# Reading a Nanobody Interface on a Leucine-Rich Repeat Protein

The target is a leucine-rich repeat domain-containing protein from Bacteria, and the binder is a nanobody, a single antibody domain that meets its target mainly through three loops, CDR1 to CDR3.

Target sequence: MRLPQKNERWQELTIHQEVQDETSPGWIRLLELVDEAAADGREVFEPLTNMPPEHSIQIVTLPPSISKLKQVKRLVLYGSSLVRIPPEIGDMTSLKDFSPYTSYRLHWFPYEIRRCKNLRSSVVSTRAIYGNYKFRPPFPALPQHSTLLRPKTCSMCDREFSEAPLQRWTSRRMGSDIVPLLIHACSDECLDSIKDAPDGYVKRPHRGGPGLQQPPPLR

Starting binder sequence: QVQLVETGGGLVQPGGSLKLSCAASGSGFSEYSLGWYRQAPGKQRELVATMTTVGMIKSEDSVKGRFTISRDNAKNTVYLQMNSLKPEDTAVYYCNAYIFLDPDADYWGQGTQVTVSS

This is the structural model for those sequences.
Amino acid sequence: MRLPQKNERWQELTIHQEVQDETSPGWIRLLELVDEAAADGREVFEPLTNMPPEHSIQIVTLPPSISKLKQVKRLVLYGSSLVRIPPEIGDMTSLKDFSPYTSYRLHWFPYEIRRCKNLRSSVVSTRAIYGNYKFRPPFPALPQHSTLLRPKTCSMCDREFSEAPLQRWTSRRMGSDIVPLLIHACSDECLDSIKDAPDGYVKRPHRGGPGLQQPPPLR
Amino acid sequence: QVQLVETGGGLVQPGGSLKLSCAASGSGFSEYSLGWYRQAPGKQRELVATMTTVGMIKSEDSVKGRFTISRDNAKNTVYLQMNSLKPEDTAVYYCNAYIFLDPDADYWGQGTQVTVSS
């Protein structure tokens, strides 16, 4: 079997920079659904399923208020238009099943998802994620100074940033995939504490880019 | 920390069957997702089958219907029942136990050789 040919568009690959329109009806409805789920303590949260398509397409991220969803065990984001998951997913401490399948614009996840210690089931769209074992697309180059997706706290030590964070990629096993995780670190010491990625992936946290040599993929 | 030991490999004729076992030592076996992988000479390691703690199974297309992964939490053991074996199944088979997103909880056995030859 021949390996996939290098895609020249990968030379220009960047992280989606879409900003959520917080005035959109879809976003406003999503905020209400999150508050409702937090209040009633539901275990399954499927915010996009019954939302009209013209509203769900407006949603490109989830609100920080998902941190309130302490009892949600299953998060269903099937077929979404999402381009990012916020670091607050790490506060969903009961999360067992994370289902963003067919969310083809969701190419990476926040490092904070590792805080979901109960996560045991997940289906991602393998072809959509950076560095995937099937096609080995590159990780987009990260800027020297992080200006994108500024979380309030360090991915490692959880202290508030006083300066622009150091932004790095790593890779971790989630289900049958090795998924890209985006780190925002306050210091080199926090970066040094990050464990190696699995075999078949670049071991140390890295800045991506088309020139980064990835080892042969392993599943 | 977990240690994994595979047994049950060996030489078998085409069409035969083998059952691989992987015994885990250490605590918390029921919390691990489990898998079988294989690596033939000169090839990359590939997934054979996995099973999550909630019973979700994923198998490689080439082994579906022939190989069955199962677990026994009381015995801290994961199994791979291999039926209708083909020469293409010849490989070292590795047991794996892991927790999602946790680099400190991703353990591998030393492997057991399976050879399918007439």
């Amino acid at each position: 079997m021949r390996l996939p040919q290098k895609n020249e568009r990968w030379q220009e690959l960047t992280i989606h920079q879409e900003v959520q329109d917080e005035t959109s009806p879809g976003w406003i409805r999503l905020l209400e659904l999150v508050d409702e789920a937090a209040a009633d303590g539901r275990e399954v949260f499927e915010p996009l399923t019954n939302m009209p398509p013209e509203h769900s397409i407006q949603i490109v991220t989830l609100p920080p208020s998902i941190s309130k969803l302490k009892q949600v065990k299953r998060l269903v984001l099937y077929g979404s238009s999402l381009v990012r998951i916020p670091p607050e997913i790490g506060d969903m401490t009961s999360l067992k099943d994370f289902s963003p399948y067919t969310s083809y614009r969701l190419h990476w996840f926040p490092y904070e998802i590792r805080r979901c210690k109960n996560l045991r089931s997940s289906v991602v769209s393998t072809r959509a994620i950076y560095g995937n074992y099937k096609f080995r697309p590159p990780f987009p180059a990260l800027p020297q100074h992080s200006t994108l997706l500024r979380p309030k706290t360090c991915s490692m030590c959880d202290r508030e940033f006083s300066e622009a964070p150091l932004q790095r990629w790593t890779s971790r096993r989630m289900g049958s995939d090795i998924v890209p995780l985006l780190i925002h670190a306050c210091s080199d010491e926090c970066l040094d504490s990050i464990k190696d990625a699995p075999d078949g992936y670049v071991k140390r946290p890295h800045r991506g880019g088309p020139g980064l040599q990835q080892p042969p993929p392993l599943r | 920390q977990v240690q994994l030991v595979e047994t049950g490999g060996g030489l078998v004729q085409p069409g035969g069957s083998l059952k691989l076992s992987c015994a885990a030592s250490g605590s918390g076996f029921s919390e691990y997702s489990l898998g079988w992988y294989r690596q033939a000479p000169g090839k990359q390691r590939e997934l054979v089958a996995t099973m999550t703690t909630v019973g979700m199974i994923k198998s490689e297309d080439s082994v579906k219907g022939r190989f069955t992964i199962s677990r026994d939490n009381a015995k801290n053991t994961v199994y791979l029942q291999m039926n209708s074996l083909k020469p293409e199944d010849t490989a070292v088979y590795y047991c794996n136990a892991y927790i999602f997103l946790d680099p400190d909880a991703d353990y591998w056995g030393q492997g057991t050789q399976v050879t399918v030859s007439s």

Residues are numbered sequentially along each chain. All structures and outcomes here are computed; no measured affinity supports any ranking, and each is a prediction.

## The site

The target surface is rich in positive charge: R120, R172, R173, K195 and R219 all lie within it. Between them are less polar patches, including I113, L119 and M174, and the small residues S121, S122, G175 and S176.

In the starting binder, CDR3 occupies the middle. F100 lies across target L119 to S122, M174 and G175, while L101 rests against I113, R114 and M174. Y98 sits against R173 and hydrogen-bonds to the backbone of G175. Acidic residues pair with the target's bases: E31 with R120, D104 with K195, D106 with R173. In CDR2, K58 hydrogen-bonds to S176 but lies close to R219, a like charge.

## I99Y and L101I

The first candidate carries two CDR3 mutations, I99Y and L101I. It is predicted to rank far worse, so the starting design remains the best design so far. I99 only grazes target R120, whereas L101 is buried against I113, R114 and M174 and pairs backbone to backbone with R173. The model finds no reliable placement for the new pair. The old contacts do not show which mutation is responsible.

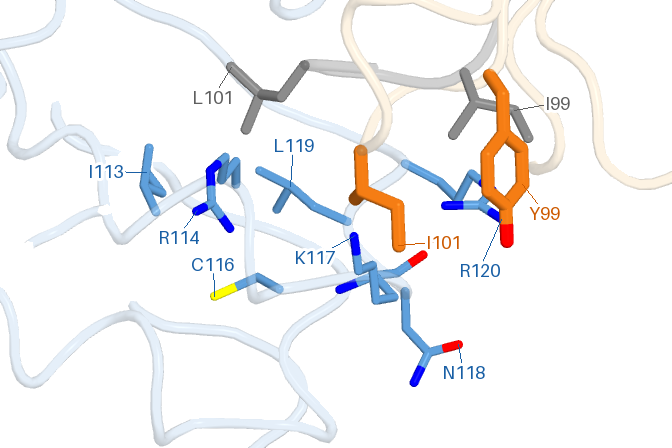
I99Y and L101I laid onto the earlier pose, with the old side chains gray, the new ones orange and target residues including I113, R114 and R120 blue. Here and below, any dashes link polar atoms that lie close in one sampled model; the text counts only contacts that most of the models share.

## T50I and K58N

This candidate changes CDR2 twice, with T50I and K58N. It ranks better and becomes the best design so far. T50 had no steady contact; I50 now rests against target S176. N58 keeps the hydrogen bond to S176 that K58 made, without a positive charge near R219. Relief of that repulsion probably helps, though the two mutations were not separated. The backbone hydrogen bond from E31 to R120 disappears.

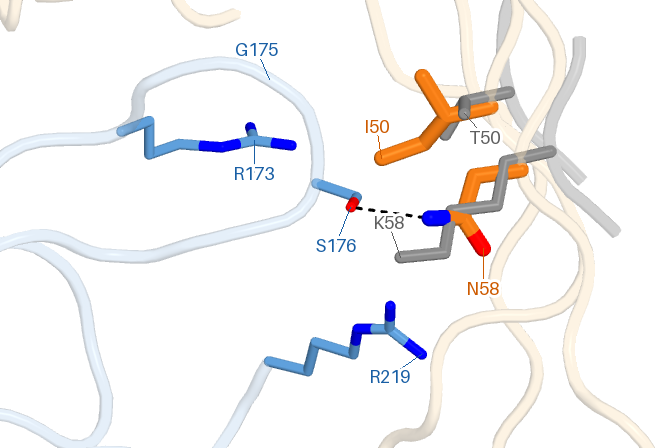
T50I and K58N beside target residues R173, G175, S176 and R219.

## I99M and D104G

With I99M and D104G in CDR3, the candidate ranks far worse, and the best design so far is unchanged. I99 was a minor contact near target R120, but D104 formed a salt bridge with K195. Glycine has no side chain with which to replace it, a likely contributor to the predicted loss of a dependable pose. The share due to I99M is unknown.

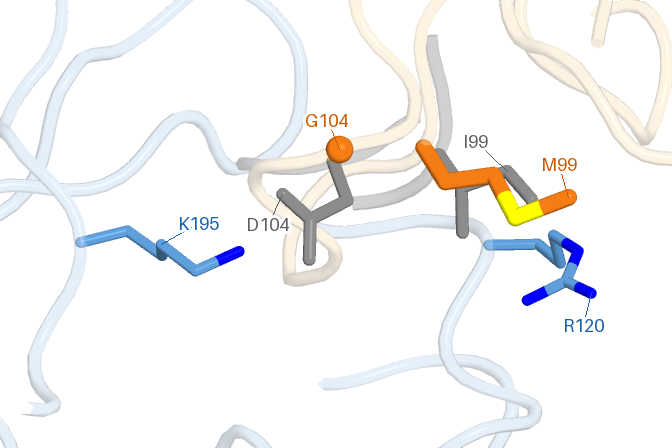
I99M and D104G laid onto the earlier pose, near target R120 and K195.

## Y98K and F100L

The next candidate combines Y98K and F100L. Predicted to rank far worse, it is not carried forward. Y98 had been resting against target R173 and bonding to the backbone of G175; F100 covered L119, R120, S121, M174 and G175. Lysine would bring a positive charge towards R173, so repulsion may be part of the reason the complex no longer resolves. Leucine also gives up the aromatic ring at 100.

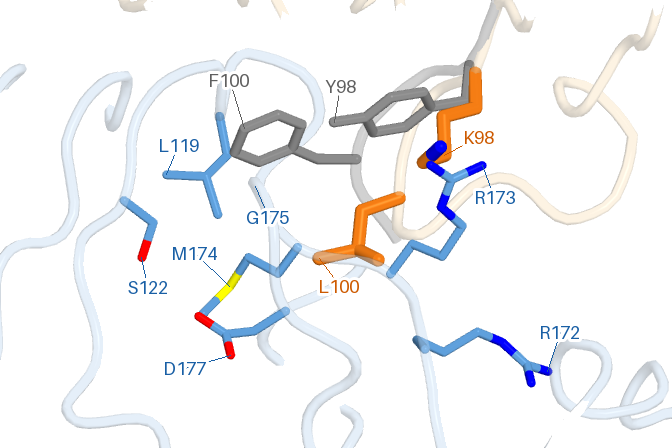
Y98K and F100L laid onto the earlier pose, around target L119, R173, M174 and G175.

## E31W and P103E

Here E31W alters CDR1 while P103E alters CDR3. The candidate ranks far worse, leaving the best design so far in place. E31W removes the acid that paired with target R120, which may hurt. P103 had rested against R172 and K195, where a glutamate might seem welcome on charge alone, yet the modelled interface is not credible. The contacts cannot divide the blame.

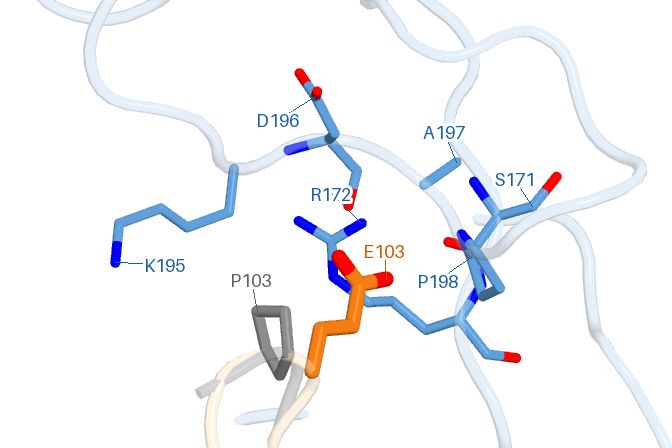
P103E laid onto the earlier pose, facing target R172 and K195.

## V54T and F100I

V54T in CDR2 and F100I in CDR3 give a candidate that ranks about level with the best design so far, which is retained. I100 still covers target L119, R120, S121 and M174, losing only G175. T54, like V54, has slight contact with S121. The nonpolar bulk of isoleucine probably preserves much of the phenylalanine's role. E31 regains its backbone hydrogen bond to R120, while R45 leaves L218.

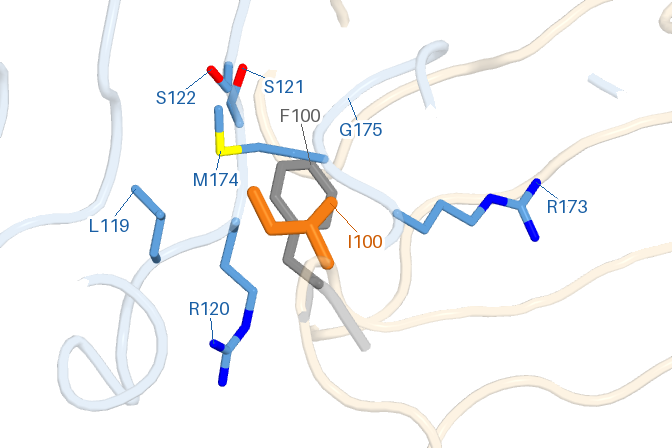
F100I among target residues L119, R120, S121, M174 and G175.

## Y98N and P103D

A candidate with Y98N and P103D ranks far worse, and the best design so far stands. Y98 had contacted target R173 and G175; P103 had rested against R172 and K195. Neither new side chain can be placed with confidence. Aspartate's charge should suit this basic patch, so the contacts offer no clear explanation.

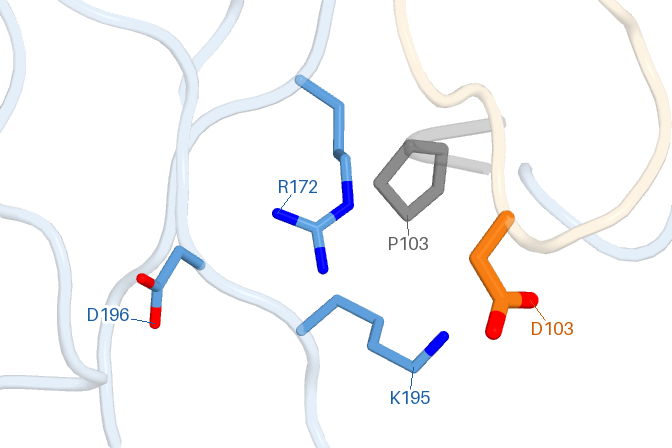
P103D laid onto the earlier pose, near target R172, K195 and D196.

## F100L and L101F

This candidate exchanges neighbouring side chains through F100L and L101F. It ranks far worse and is set aside. The binder moves to a different part of the target: L100 now meets R9 and W10, while F101 lies among W10, L13, H107, R127 to Y130 and P137. The total hydrophobic content is unchanged, suggesting that the order of the two side chains matters to the original pose.

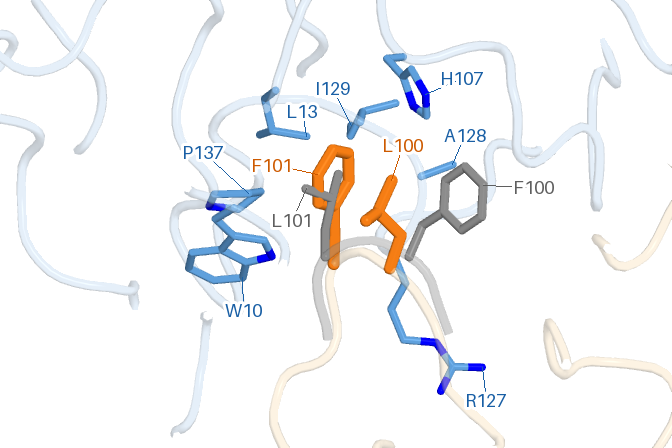
F100L and L101F in the new pose with the old binder laid onto it, near target W10, L13, H107 and I129.

## N58D and Y98L

N58D and Y98L come together in the next candidate, which ranks far worse; the best design so far is kept. N58 had hydrogen-bonded to target S176, and Y98 had joined R173 and G175. An aspartate near R219 would be favourable by charge, but no trustworthy complex emerges. The lost contacts alone do not explain so large a drop.

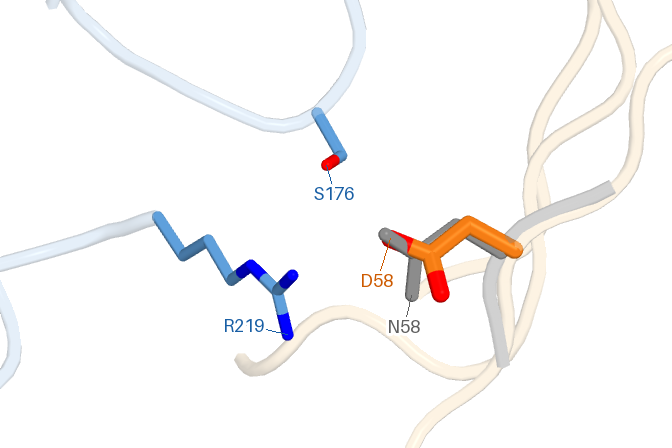
N58D laid onto the earlier pose, near target S176 and R219.

## Y98N and D104N

Two asparagines, Y98N and D104N, produce a candidate that ranks about the same, so the best design so far does not change. N98 retains both the contact with target R173 and the hydrogen bond to the backbone of G175. N104 still touches K195 but loses the salt bridge. Asparagine's polarity plausibly preserves the bond at 98. Elsewhere, Y37 and N58 lose hydrogen bonds to R173 and S176, while I50 gains contact with G175.

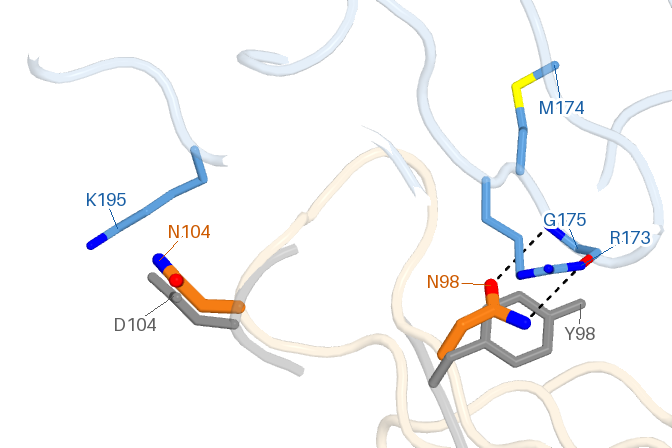
Y98N and D104N beside target R173, M174, G175 and K195.

## F100H and D104S

With F100H and D104S, the candidate ranks worse and is not adopted. H100 gains hydrogen bonds to the backbone of target R120 and G175 but no longer covers M174. S104 has only slight contact with K195, where D104 made a salt bridge. The more polar ring and the missing charge may both cost predicted affinity; this pair cannot separate them.

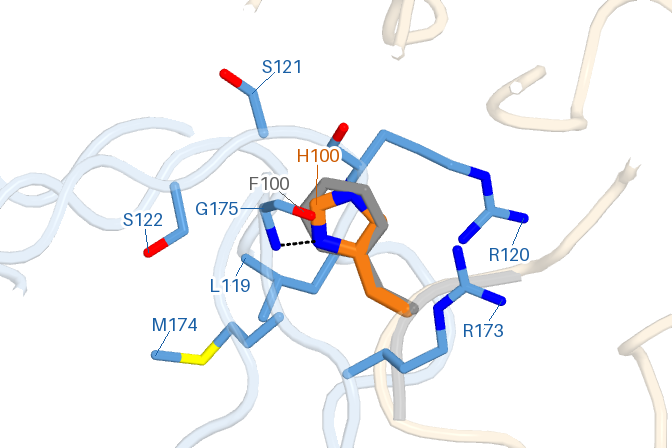
F100H among target L119, R120, S121, M174 and G175.

## F100N and D104E

F100N and D104E also yield a candidate that ranks worse, and the best design so far remains. E104 keeps the salt bridge with target K195 and adds packing against it. N100 hydrogen-bonds to the backbone of L119, R120 and G175, but of the old packing only M174 remains. The likelier weakness is therefore the loss of nonpolar bulk at 100, although D104E is not cleared.

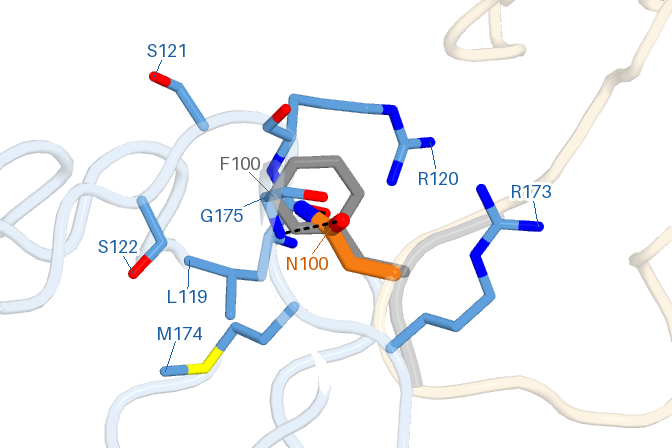
F100N among target L119, R120, M174 and G175.

## T53S and Y98F

The candidate with T53S and Y98F ranks better and becomes the best design so far. F98 still rests against target R173 but gives up the hydrogen bond to G175. S53 touches R120 as slightly as T53 did, and neighbouring V54 now packs against R120. Aromatic contact at 98 appears sufficient without the hydroxyl, but the gain belongs to the pair.

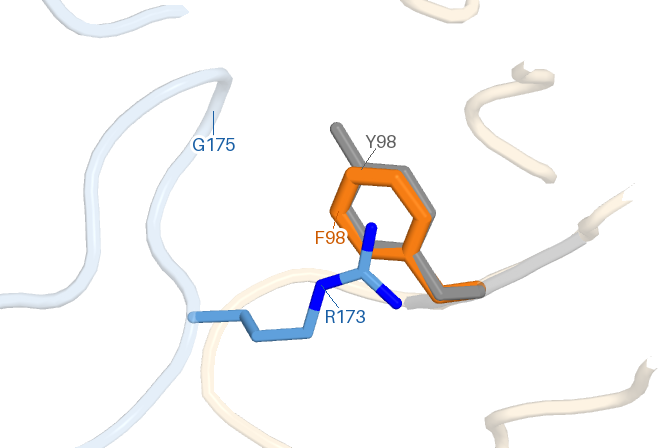
Y98F beside target R173 and G175.

## S33T and V54T

S33T in CDR1 and V54T in CDR2 make a candidate that ranks better; it replaces the best design so far. Position 33 has no steady target contact before or after. T54 keeps V54's contact with target R120 and adds S121. That broader contact may contribute, but an indirect effect of S33T cannot be excluded.

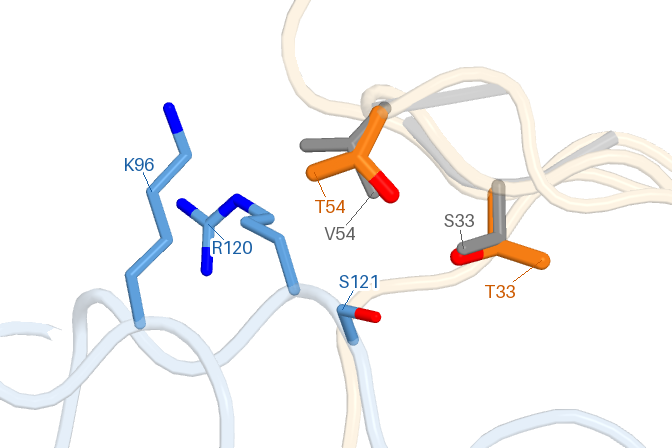
S33T and V54T near target K96, R120 and S121.

## F100R and D106P

F100R and D106P give a candidate that ranks far worse, so the best design so far is retained. F100 had covered target L119 to S121, M174 and G175; D106 had formed a salt bridge with R173. Arginine adds positive charge near R120, while proline removes a negative one. Both changes run against the site's electrostatics, a plausible reason that no convincing pose survives.

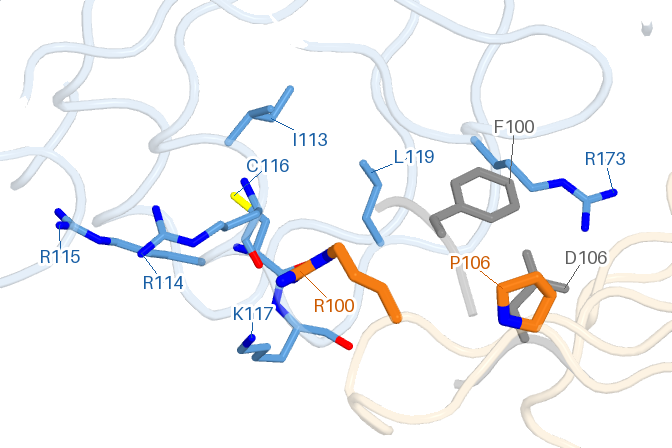
F100R and D106P laid onto the earlier pose, near target I113, R114, L119 and R173.

## I50T and F98Y

I50T and F98Y together make a candidate that ranks worse, and it is not carried forward. Y98 recovers the hydrogen bond to the backbone of target G175, yet T50 has only slight contact with S176. R45 also exchanges its salt bridge with D199 for packing against L218. The smaller, more polar threonine may weaken the contact at 50; the regained bond does not compensate in the prediction.

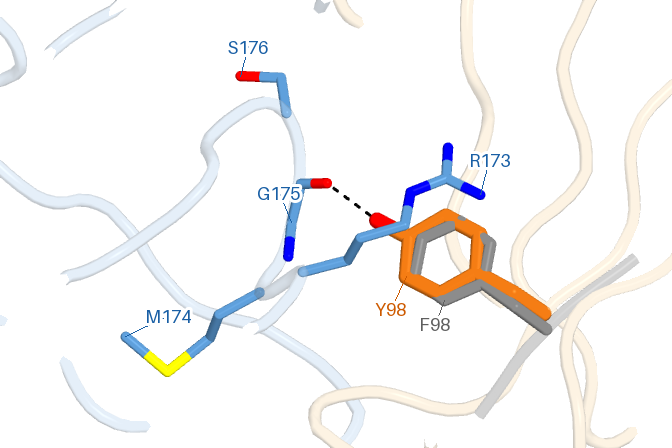
F98Y beside target R173, M174, G175 and S176.

## T52I and F100Y

Finally, T52I and F100Y give a candidate that ranks about the same, leaving the best design so far in place. I52 gains packing against target S121. Y100 keeps all of F100's contacts, adds S122, and forms hydrogen bonds to S122 and the backbone of R120. T54, however, loses R120 and S121, which may offset those gains.

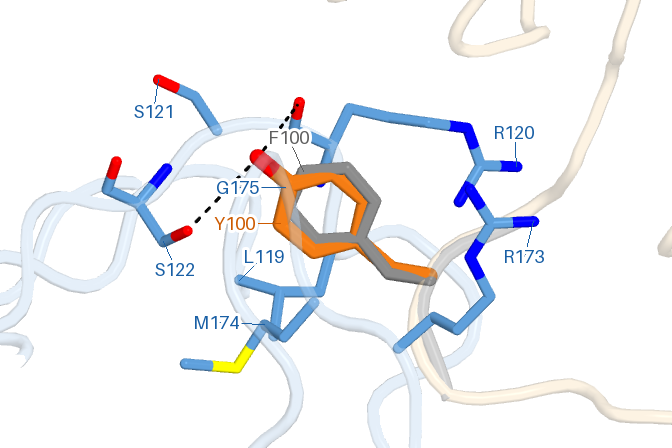
F100Y among target L119, R120, S121, S122 and M174.

## The final design

The overall best is the design completed by S33T and V54T. It differs from the start by S33T, T50I, T53S, V54T, K58N and Y98F, and is predicted to rank far better.

Final binder sequence: QVQLVETGGGLVQPGGSLKLSCAASGSGFSEYTLGWYRQAPGKQRELVAIMTSTGMINSEDSVKGRFTISRDNAKNTVYLQMNSLKPEDTAVYYCNAFIFLDPDADYWGQGTQVTVSS

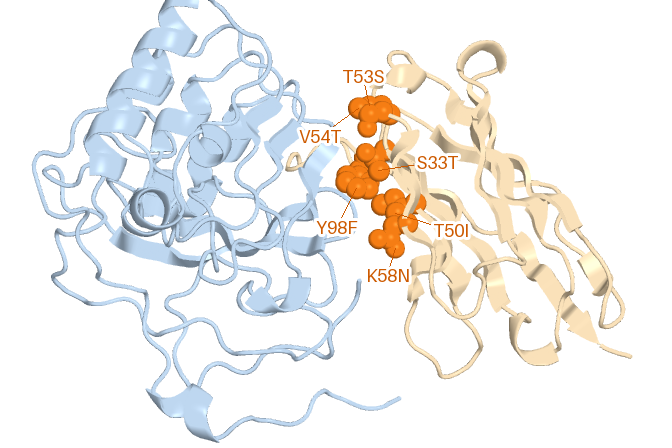
The whole final complex, with the target pale blue, the binder pale orange and the changed side chains as orange spheres.

## What this target wants from a binder

The predictions favor a nonpolar CDR3 centre ringed by acids. At 100, phenylalanine serves well; tyrosine and isoleucine rank level in their pairs, while histidine and asparagine rank worse alongside changes at 104. Leucine at 101 anchors the I113, R114 and M174 patch, and both replacements tried there accompany large losses. At 98, phenylalanine is favored beside R173, though asparagine is tolerated in one pair.

Acids at 31, 104 and 106 suit R120, K195 and R173. The charge at 104 is not strictly essential, since D104N ranks level in its pair. In CDR2, isoleucine at 50, threonine at 54 and asparagine at 58 form the favored set around S176, R120 and S121.

It seems wise to avoid added positive charge at 98 or 100, and to keep proline at 103, where both acids tried coincide with failure. Because every candidate carries two mutations, these remain lessons about combinations, and single changes would be needed to settle them.